Substitutions in a nanobody designed against a thioredoxin-like protein

The target was a thioredoxin-like protein from Aquamicrobium: MQKVNRRTLLLGLPLIAGTGIFATPSRASTYLVESVPQYRAALADLARSKAKALVDVGAQWCAFCKVIDDKILPDRRVAGLMQNFGLIRIDVTATTDDNRALLRHLKVDGPPTVFIVDAASGHEHEGTRSVGSFPTESLIARLEPFAT

The starting nanobody, numbered sequentially along its chain, was: EVQLVESGGGLVQPGGSLRLSCAASGFLFQFSWMYWVRQAPGKGLEWVSEIRPGDGSTKYPQSVRGRFTISRDNAKNTLYLQMNSLRPEDTAVYYCAKPLYGAPLEPVDDEDFVRGQGTLVTVSS

A model of the two together, with the target as the first chain:
Amino acid sequence: MQKVNRRTLLLGLPLIAGTGIFATPSRASTYLVESVPQYRAALADLARSKAKALVDVGAQWCAFCKVIDDKILPDRRVAGLMQNFGLIRIDVTATTDDNRALLRHLKVDGPPTVFIVDAASGHEHEGTRSVGSFPTESLIARLEPFAT
Amino acid sequence: EVQLVESGGGLVQPGGSLRLSCAASGFLFQFSWMYWVRQAPGKGLEWVSEIRPGDGSTKYPQSVRGRFTISRDNAKNTLYLQMNSLRPEDTAVYYCAKPLYGAPLEPVDDEDFVRGQGTLVTVSS
């Protein structure tokens, strides 16, 4: 039995090289956010099609952030639940004035920090925040109540 | 609740050295930026060192660069300040500090942090 490579099924998807956008056009429900204005704009755009967003604060020097990116978010069950969510990624690998202000705005001490917000209001849902490492099952439990 | 307990202060001659310690609890220490700040008699708070989580990169103002070294031991939840070549103008109460959120943009004018009770360093001949 031959398996088709997942990459060969992308013939209908444009590849966009250059200024930070690849594979799909903007508004595919994933946002790279570097500032408070960008965060607010991402939520406003997401609110048109998504009720909730997962906010993921990470850095390349953060070991568990790599586990989130490489194992937890790609987990089939997590990815399935995430279809109902926008994803807002905040990368603090390099500290800038803009992302310091953003972390202060979000009340984030440092990476990894993950939580769920209402896209329309920006309100954080109580009990959804974690700081540091967590198992995949913890994220599934946090996503499931909002996946409808 | 966040708790920070400083120790290691005392009386020292100019040119001397001291090592301060800060025991931290009530938060995930290894994921936080940490600071030393000081308050000289009759003066406001002055930032004297920063260490970031993860790779432990450090920053210092010009007034202490080359003389002070901040370090952390994440396994022990402990922050350190090694102070060398001490001067009378280094006389102050020294505080271990955790920002409430992220790293502050301007430590002197940013009062959104938690600090302990402090430890007094007196540099006099």
């Amino acid at each position: 039995m031959q398996k088709v490579n997942r990459r060969t099924l992308l013939l209908g998807l444009p590849l966009i090289a250059g200024t930070g956008i690849f594979a799909t056009p903007s508004r595919a429900s994933t946002y790279l956010v570097e500032s408070v204005p960008q965060y607010r704009a991402a939520l406003a755009d997401l609110a048109r099609s998504k009720a909730k967003a997962l906010v993921d604060v990470g850095a390349q020097w953060c070991a568990f952030c790599k586990v989130i990116d490489d194992k937890i978010l790609p987990d089939r069950r997590v990815a399935g639940l995430m279809q109902n969510f926008g994803l807002i990624r905040i990368d603090v690998t390099a500290t800038t004035d803009d992302n310091r202000a953003l972390l202060r705005h979000l009340k984030v001490d440092g990476p990894p920090t993950v939580f769920i917000v209402d896209a329309a209001s920006g309100h954080e849902h109580e009990g959804t925040r974690s700081v540091g490492s967590f198992p995949t099952e913890s994220l599934i439990a946090r996503l499931e109540p909002f996946a409808t | 609740e966040v708790q920070l307990v400083e120790s290691g202060g005392g009386l020292v001659q100019p040119g001397g050295s001291l090592r301060l310690s800060c025991a931290a609890s009530g938060f995930l220490f290894q994921f936080s930026w940490m600071y030393w700040v000081r308050q000289a008699p009759g003066k406001g708070l002055e930032w004297v060192s920063e260490i970031r989580p993860g790779d432990g990169s450090t920053k210092y103002p010009q007034s202490v660069r080359g003389r002070f070294t901040i370090s952390r031991d994440n396994a022990k939840n402990t922050l350190y300040l090694q102070m060398n070549s001490l001067r009378p103008e280094d006389t102050a109460v020294y505080y271990c500090a955790k920002p409430l959120y992220g790293a502050p943009l301007e430590p002197v004018d940013d009062e959104d942090f938690v600090r302990g009770q402090g430890t007094l360093v007196t540099v006099s001949s």

Every structure described here, and every gain or loss in binding, was estimated by computation rather than measured.

The first variant made the substitution W33→F in the nanobody's CDR1, where tryptophan rested against target L103. It ranked far worse than the starting design, which remained the baseline. No reliable binding pose emerged, and the smaller phenyl ring may have been unable to fill the space occupied by the indole.

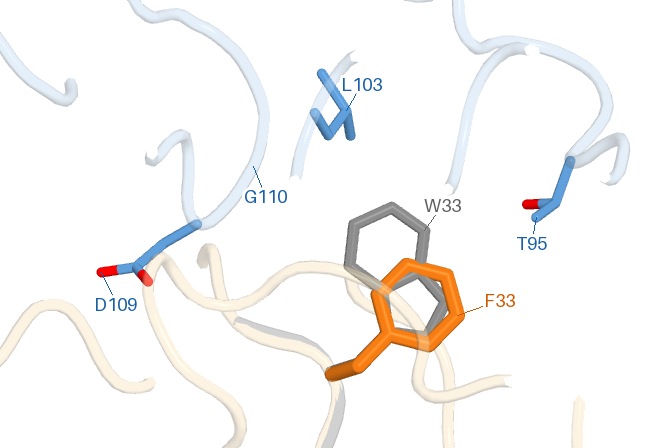
W33→F is overlaid on the baseline pose, with the old side chain in gray, the new one in orange, and target T95, L103, D109 and G110 in blue. The close-ups each come from a single predicted structure, whose polar contacts are dashed; a bond that most other predictions lack is treated as absent in the text.

In CDR3, G102→Y replaced a glycine whose backbone hydrogen-bonded to that of target V108. The variant was expected to be a weaker binder. Its placement on the target was uncertain, but such a close approach of two backbones plausibly left little room for a ring.

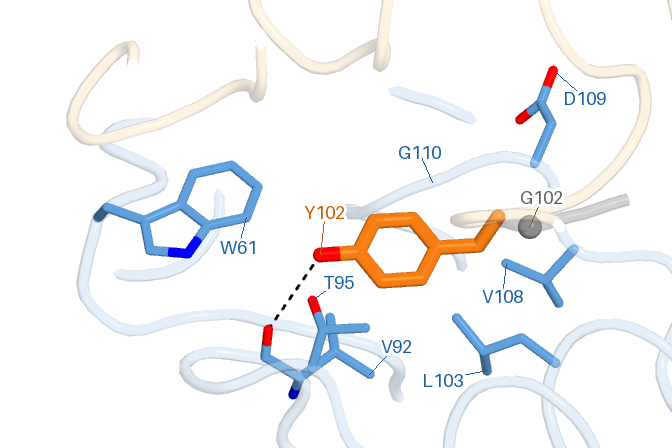
G102→Y is shown with target residues including W61, L103 and V108.

L28→I altered a CDR1 leucine that touched target V131. This variant ranked worse and could not be positioned with confidence. Isoleucine is similarly hydrophobic but branches nearer the backbone, so shape was the likelier cause.

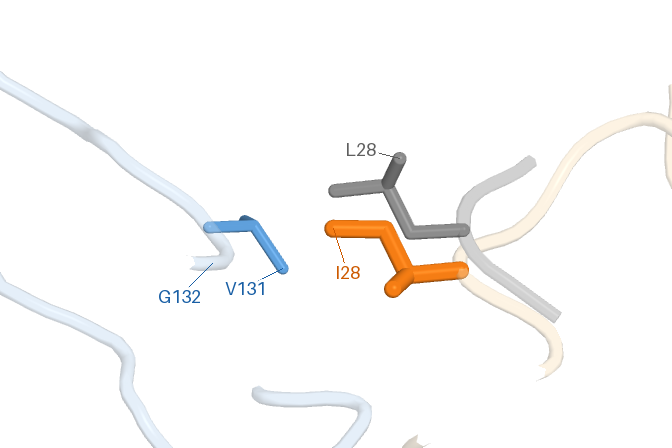
L28→I is shown beside target V131 and G132.

W33→Y put tyrosine in place of the tryptophan lying against target L103. A far weaker binder was predicted, with no dependable pose. Since phenylalanine had fared similarly, a single aromatic ring, with or without a hydroxyl, seemed a poor replacement for the indole.

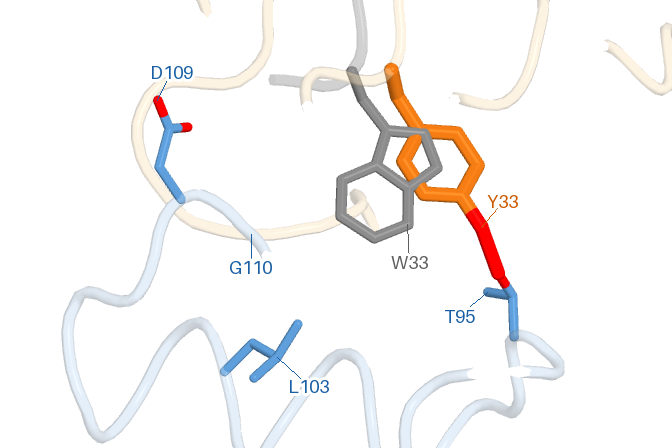
W33→Y appears with target T95, L103, D109 and G110.

Y101→V changed a CDR3 tyrosine that lay against target R104 and K107. The variant ranked far worse. Its contacts could not be assigned, but valine probably lacked the reach and flat face with which an aromatic ring covers long arginine and lysine side chains.

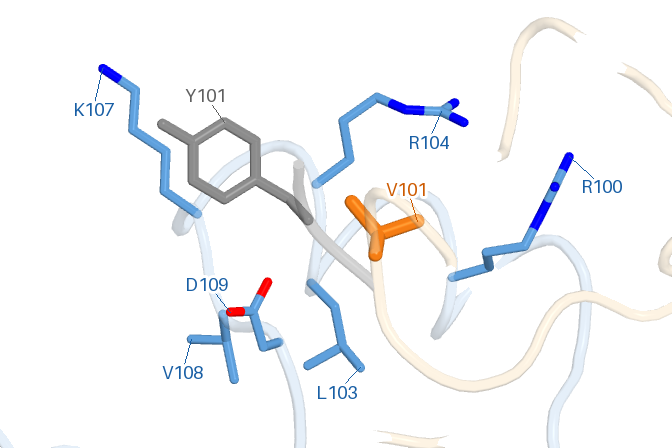
Y101→V is shown with target residues including R104 and K107.

K98→H replaced the CDR3 lysine that formed a salt bridge with target D109. The result was expected to be a much weaker binder, and no trustworthy pose was found. Histidine is shorter and mostly uncharged at neutral pH, so it was unlikely to sustain that pairing.

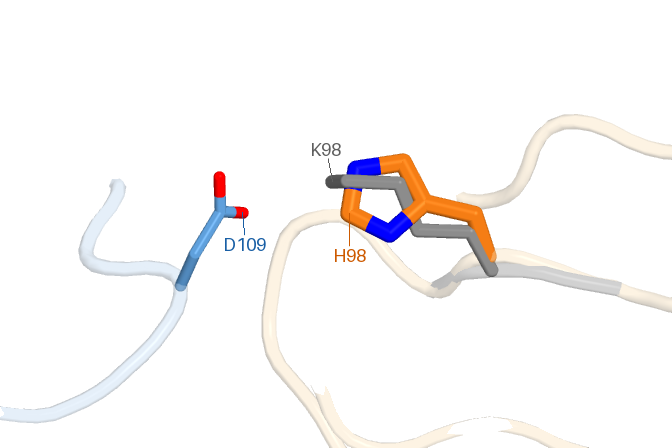
K98→H is overlaid on the baseline pose beside target D109.

With the starting design still the baseline, R52→Q changed a CDR2 arginine that leaned on target W61. This variant ranked far better and became the baseline. Nanobody Q52 touched target T95 and hydrogen-bonded to it, while nanobody F31 gained contacts with target W61 and F64, and nanobody W33 with target V92. Nanobody L28, F31 and L105 lost their respective contacts with target V131, G132 and D97. The shorter, neutral amide suited a threonine partner and may have let CDR1 settle differently. Removing a positive charge near target R100 could also have helped.

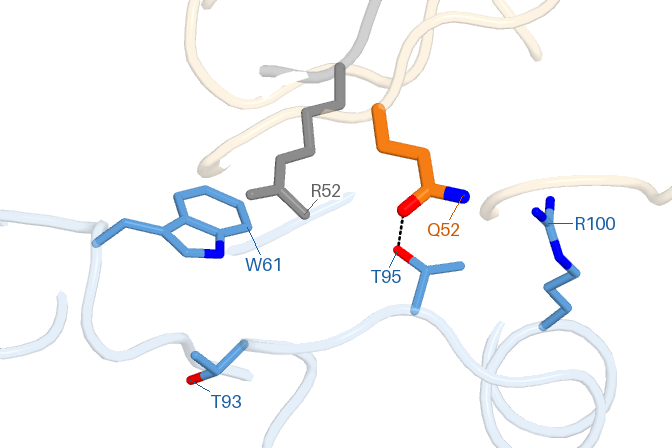
R52→Q is shown with target W61, T93, T95 and R100.

On this background, Y101→W replaced the CDR3 tyrosine, which now rested only on target K107. The variant was expected to be a stronger binder, and the baseline thereafter carried R52→Q + Y101→W. Tryptophan touched the same lysine and found no new partner. Its broader ring probably covered that side chain better, consistent with the earlier loss on changing to valine.

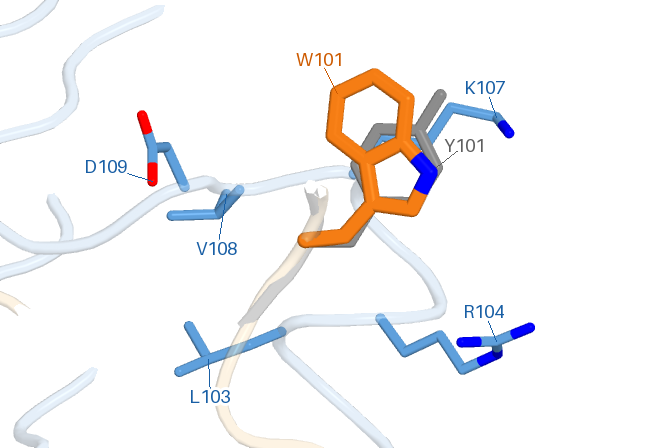
Y101→W appears with target residues including R104, K107 and D109.

P107→D changed a CDR3 proline that had no persistent contact with the target. It ranked far worse than the new baseline and was not kept. The aspartate did form a salt bridge with target R104. Nanobody W33 and Y35 also gained contacts with target R100, and nanobody W101 a backbone hydrogen bond with target R104. However, W33 left target V92 and P111, and nanobody G102 lost its backbone bond to target V108. Proline may have held the loop in a shape worth more than the added charge pair.

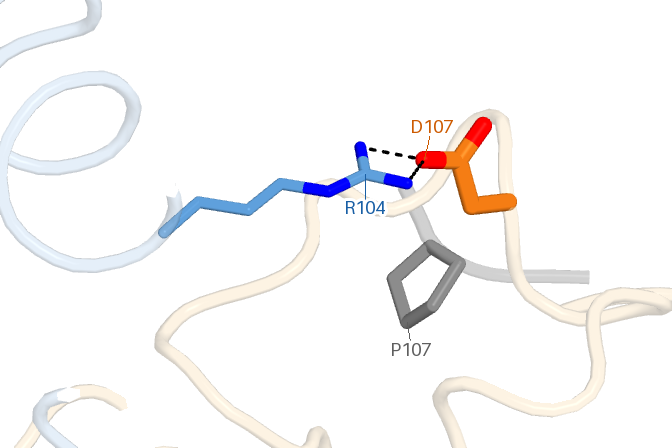
Nanobody P107→D is shown beside target R104.

G102→W returned to the glycine paired with the backbone of target V108. The prediction was for a far weaker binder. Tryptophan preserved that hydrogen bond and touched target W61, V92, R100, L103, G110 and P111, while nanobody L28 regained target V131. Yet nanobody W33 lost its packing against target V92 and L103 and its hydrogen bond to target T95. The new ring apparently competed with W33 for space, and similar crowding could explain the tyrosine result.

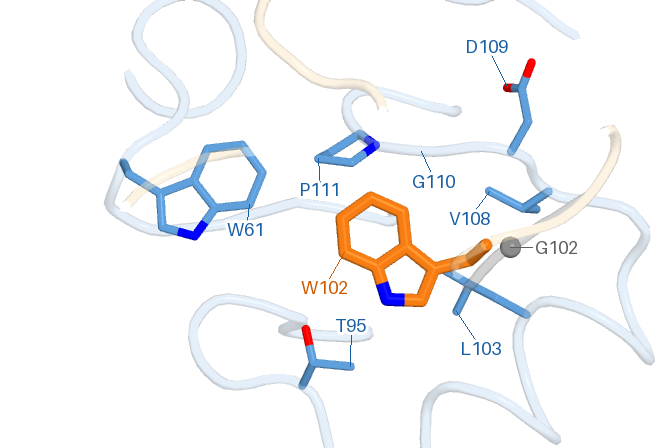
G102→W is shown among target residues including W61, L103, V108 and P111.

A103→S added a hydroxyl to a CDR3 alanine that made a backbone hydrogen bond to target R100. The variant ranked far worse. Serine only grazed target R100 and R104. Nanobody W33 gained contact with target R100, and nanobody W101 made backbone hydrogen bonds to target R104 and D109. Meanwhile, nanobody F31 lost target C62, W33 lost target P111, and nanobody G102 lost its bond to target V108. The resemblance to P107→D suggested a similar unfavorable shift of the loop.

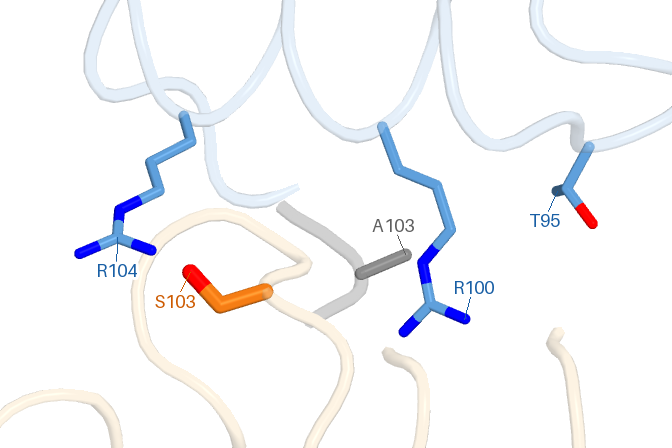
A103→S appears with target T95, R100 and R104.

W33→F was then made on the current baseline, where the tryptophan touched target V92, T95, L103 and P111 and hydrogen-bonded to T95. Once again, a far weaker binder was expected. Phenylalanine retained only the packing against T95. Nanobody F31 also lost target C62, although nanobody L28 regained target V131. The size of the indole, and perhaps its ability to donate a hydrogen bond, appeared to matter in both backgrounds.

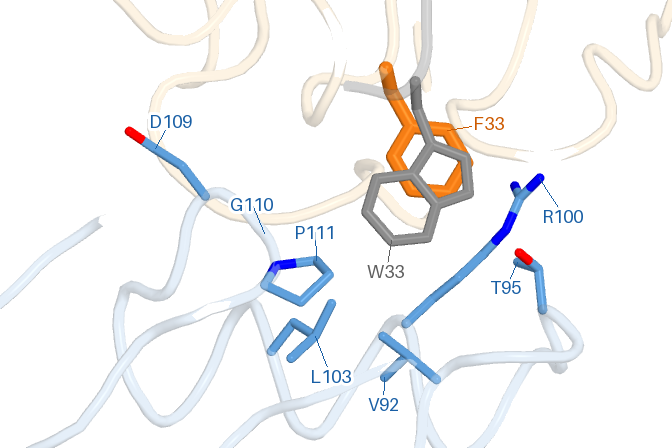
W33→F is shown with target residues including V92, T95, L103 and P111.

Q30→E placed a negative charge at a CDR1 position with no lasting target contact. It ranked far worse. Glutamate likewise found no steady partner, while nanobody L105 gained contact with target D97 and nanobody F31 lost target C62. These small changes did not readily explain so large a drop.

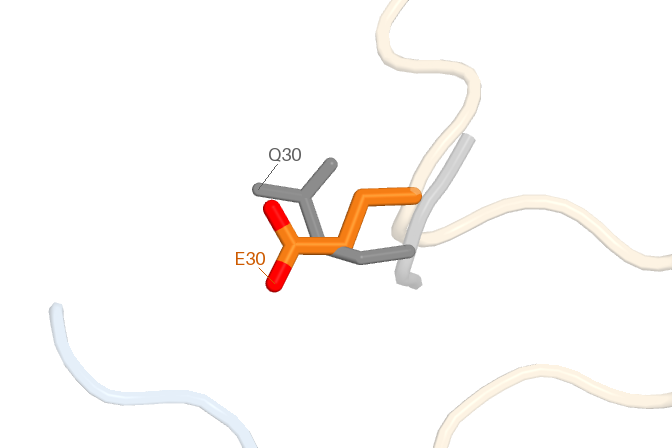
Q30→E is shown with no target residue near enough to be drawn.

L105→I altered a CDR3 leucine lying against target R100. The variant was expected to be a much weaker binder. Isoleucine still touched that arginine, and nanobody L28 regained target V131, so the contacts left the loss unexplained. Branching nearer the backbone may have strained the loop.

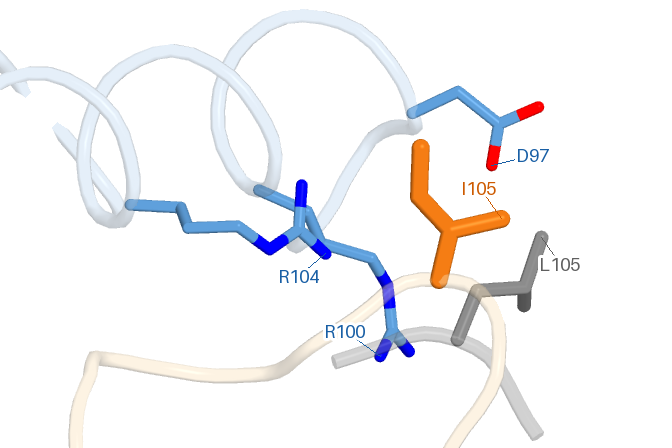
L105→I appears with target D97, R100 and R104.

P53→M replaced a CDR2 proline that sat against target W61. This variant ranked far worse, leaving the baseline unchanged. No convincing pose was obtained, but flexible methionine may have sacrificed both the backbone restraint of proline and its compact fit against an aromatic ring.

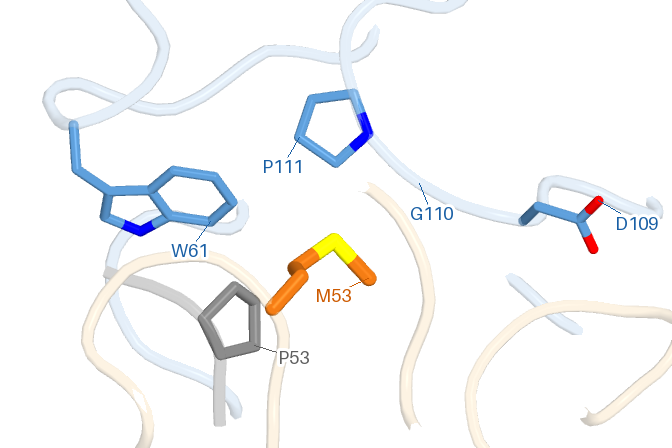
P53→M is shown with target W61, D109, G110 and P111.

The best design overall was R52→Q + Y101→W. It ranked far better than the start, and its interface was predicted with moderate confidence. Its sequence was: EVQLVESGGGLVQPGGSLRLSCAASGFLFQFSWMYWVRQAPGKGLEWVSEIQPGDGSTKYPQSVRGRFTISRDNAKNTLYLQMNSLRPEDTAVYYCAKPLWGAPLEPVDDEDFVRGQGTLVTVSS

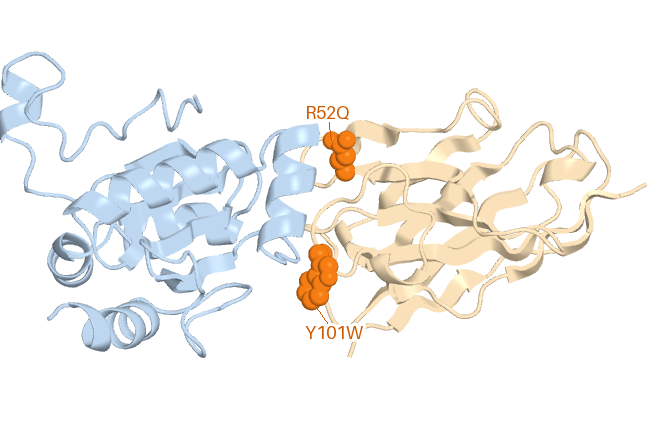
The whole final complex is shown with the target in pale blue, the nanobody in pale orange, and nanobody Q52 and W101 as orange spheres.

For this target, the predictions favored a binder with tryptophan at position 33 against target V92, T95, L103 and P111, a neutral amide at 52 to hydrogen-bond with target T95, and a broad aromatic ring at 101 over target K107. They also favored lysine at 98 opposite target D109, proline at 53 against target W61, and glycine at 102 along the backbone of target V108. Nanobody F31 covered target W61, C62, F64 and P112, while nanobody E50, A103, P104 and L105 engaged target R100 through a salt bridge, backbone hydrogen bonds and packing. Of these, F31, E50 and P104 were never varied, so their importance was inferred from contacts alone.

The predictions argued against smaller side chains at binder positions 33 and 101, bulky rings at 102, serine at 103, isoleucine at 28 or 105, acidic residues at 30 or 107, and methionine at 53. They favored preserving the packing of nanobody W33 and the backbone pairing of nanobody G102 over gaining new contacts at their expense.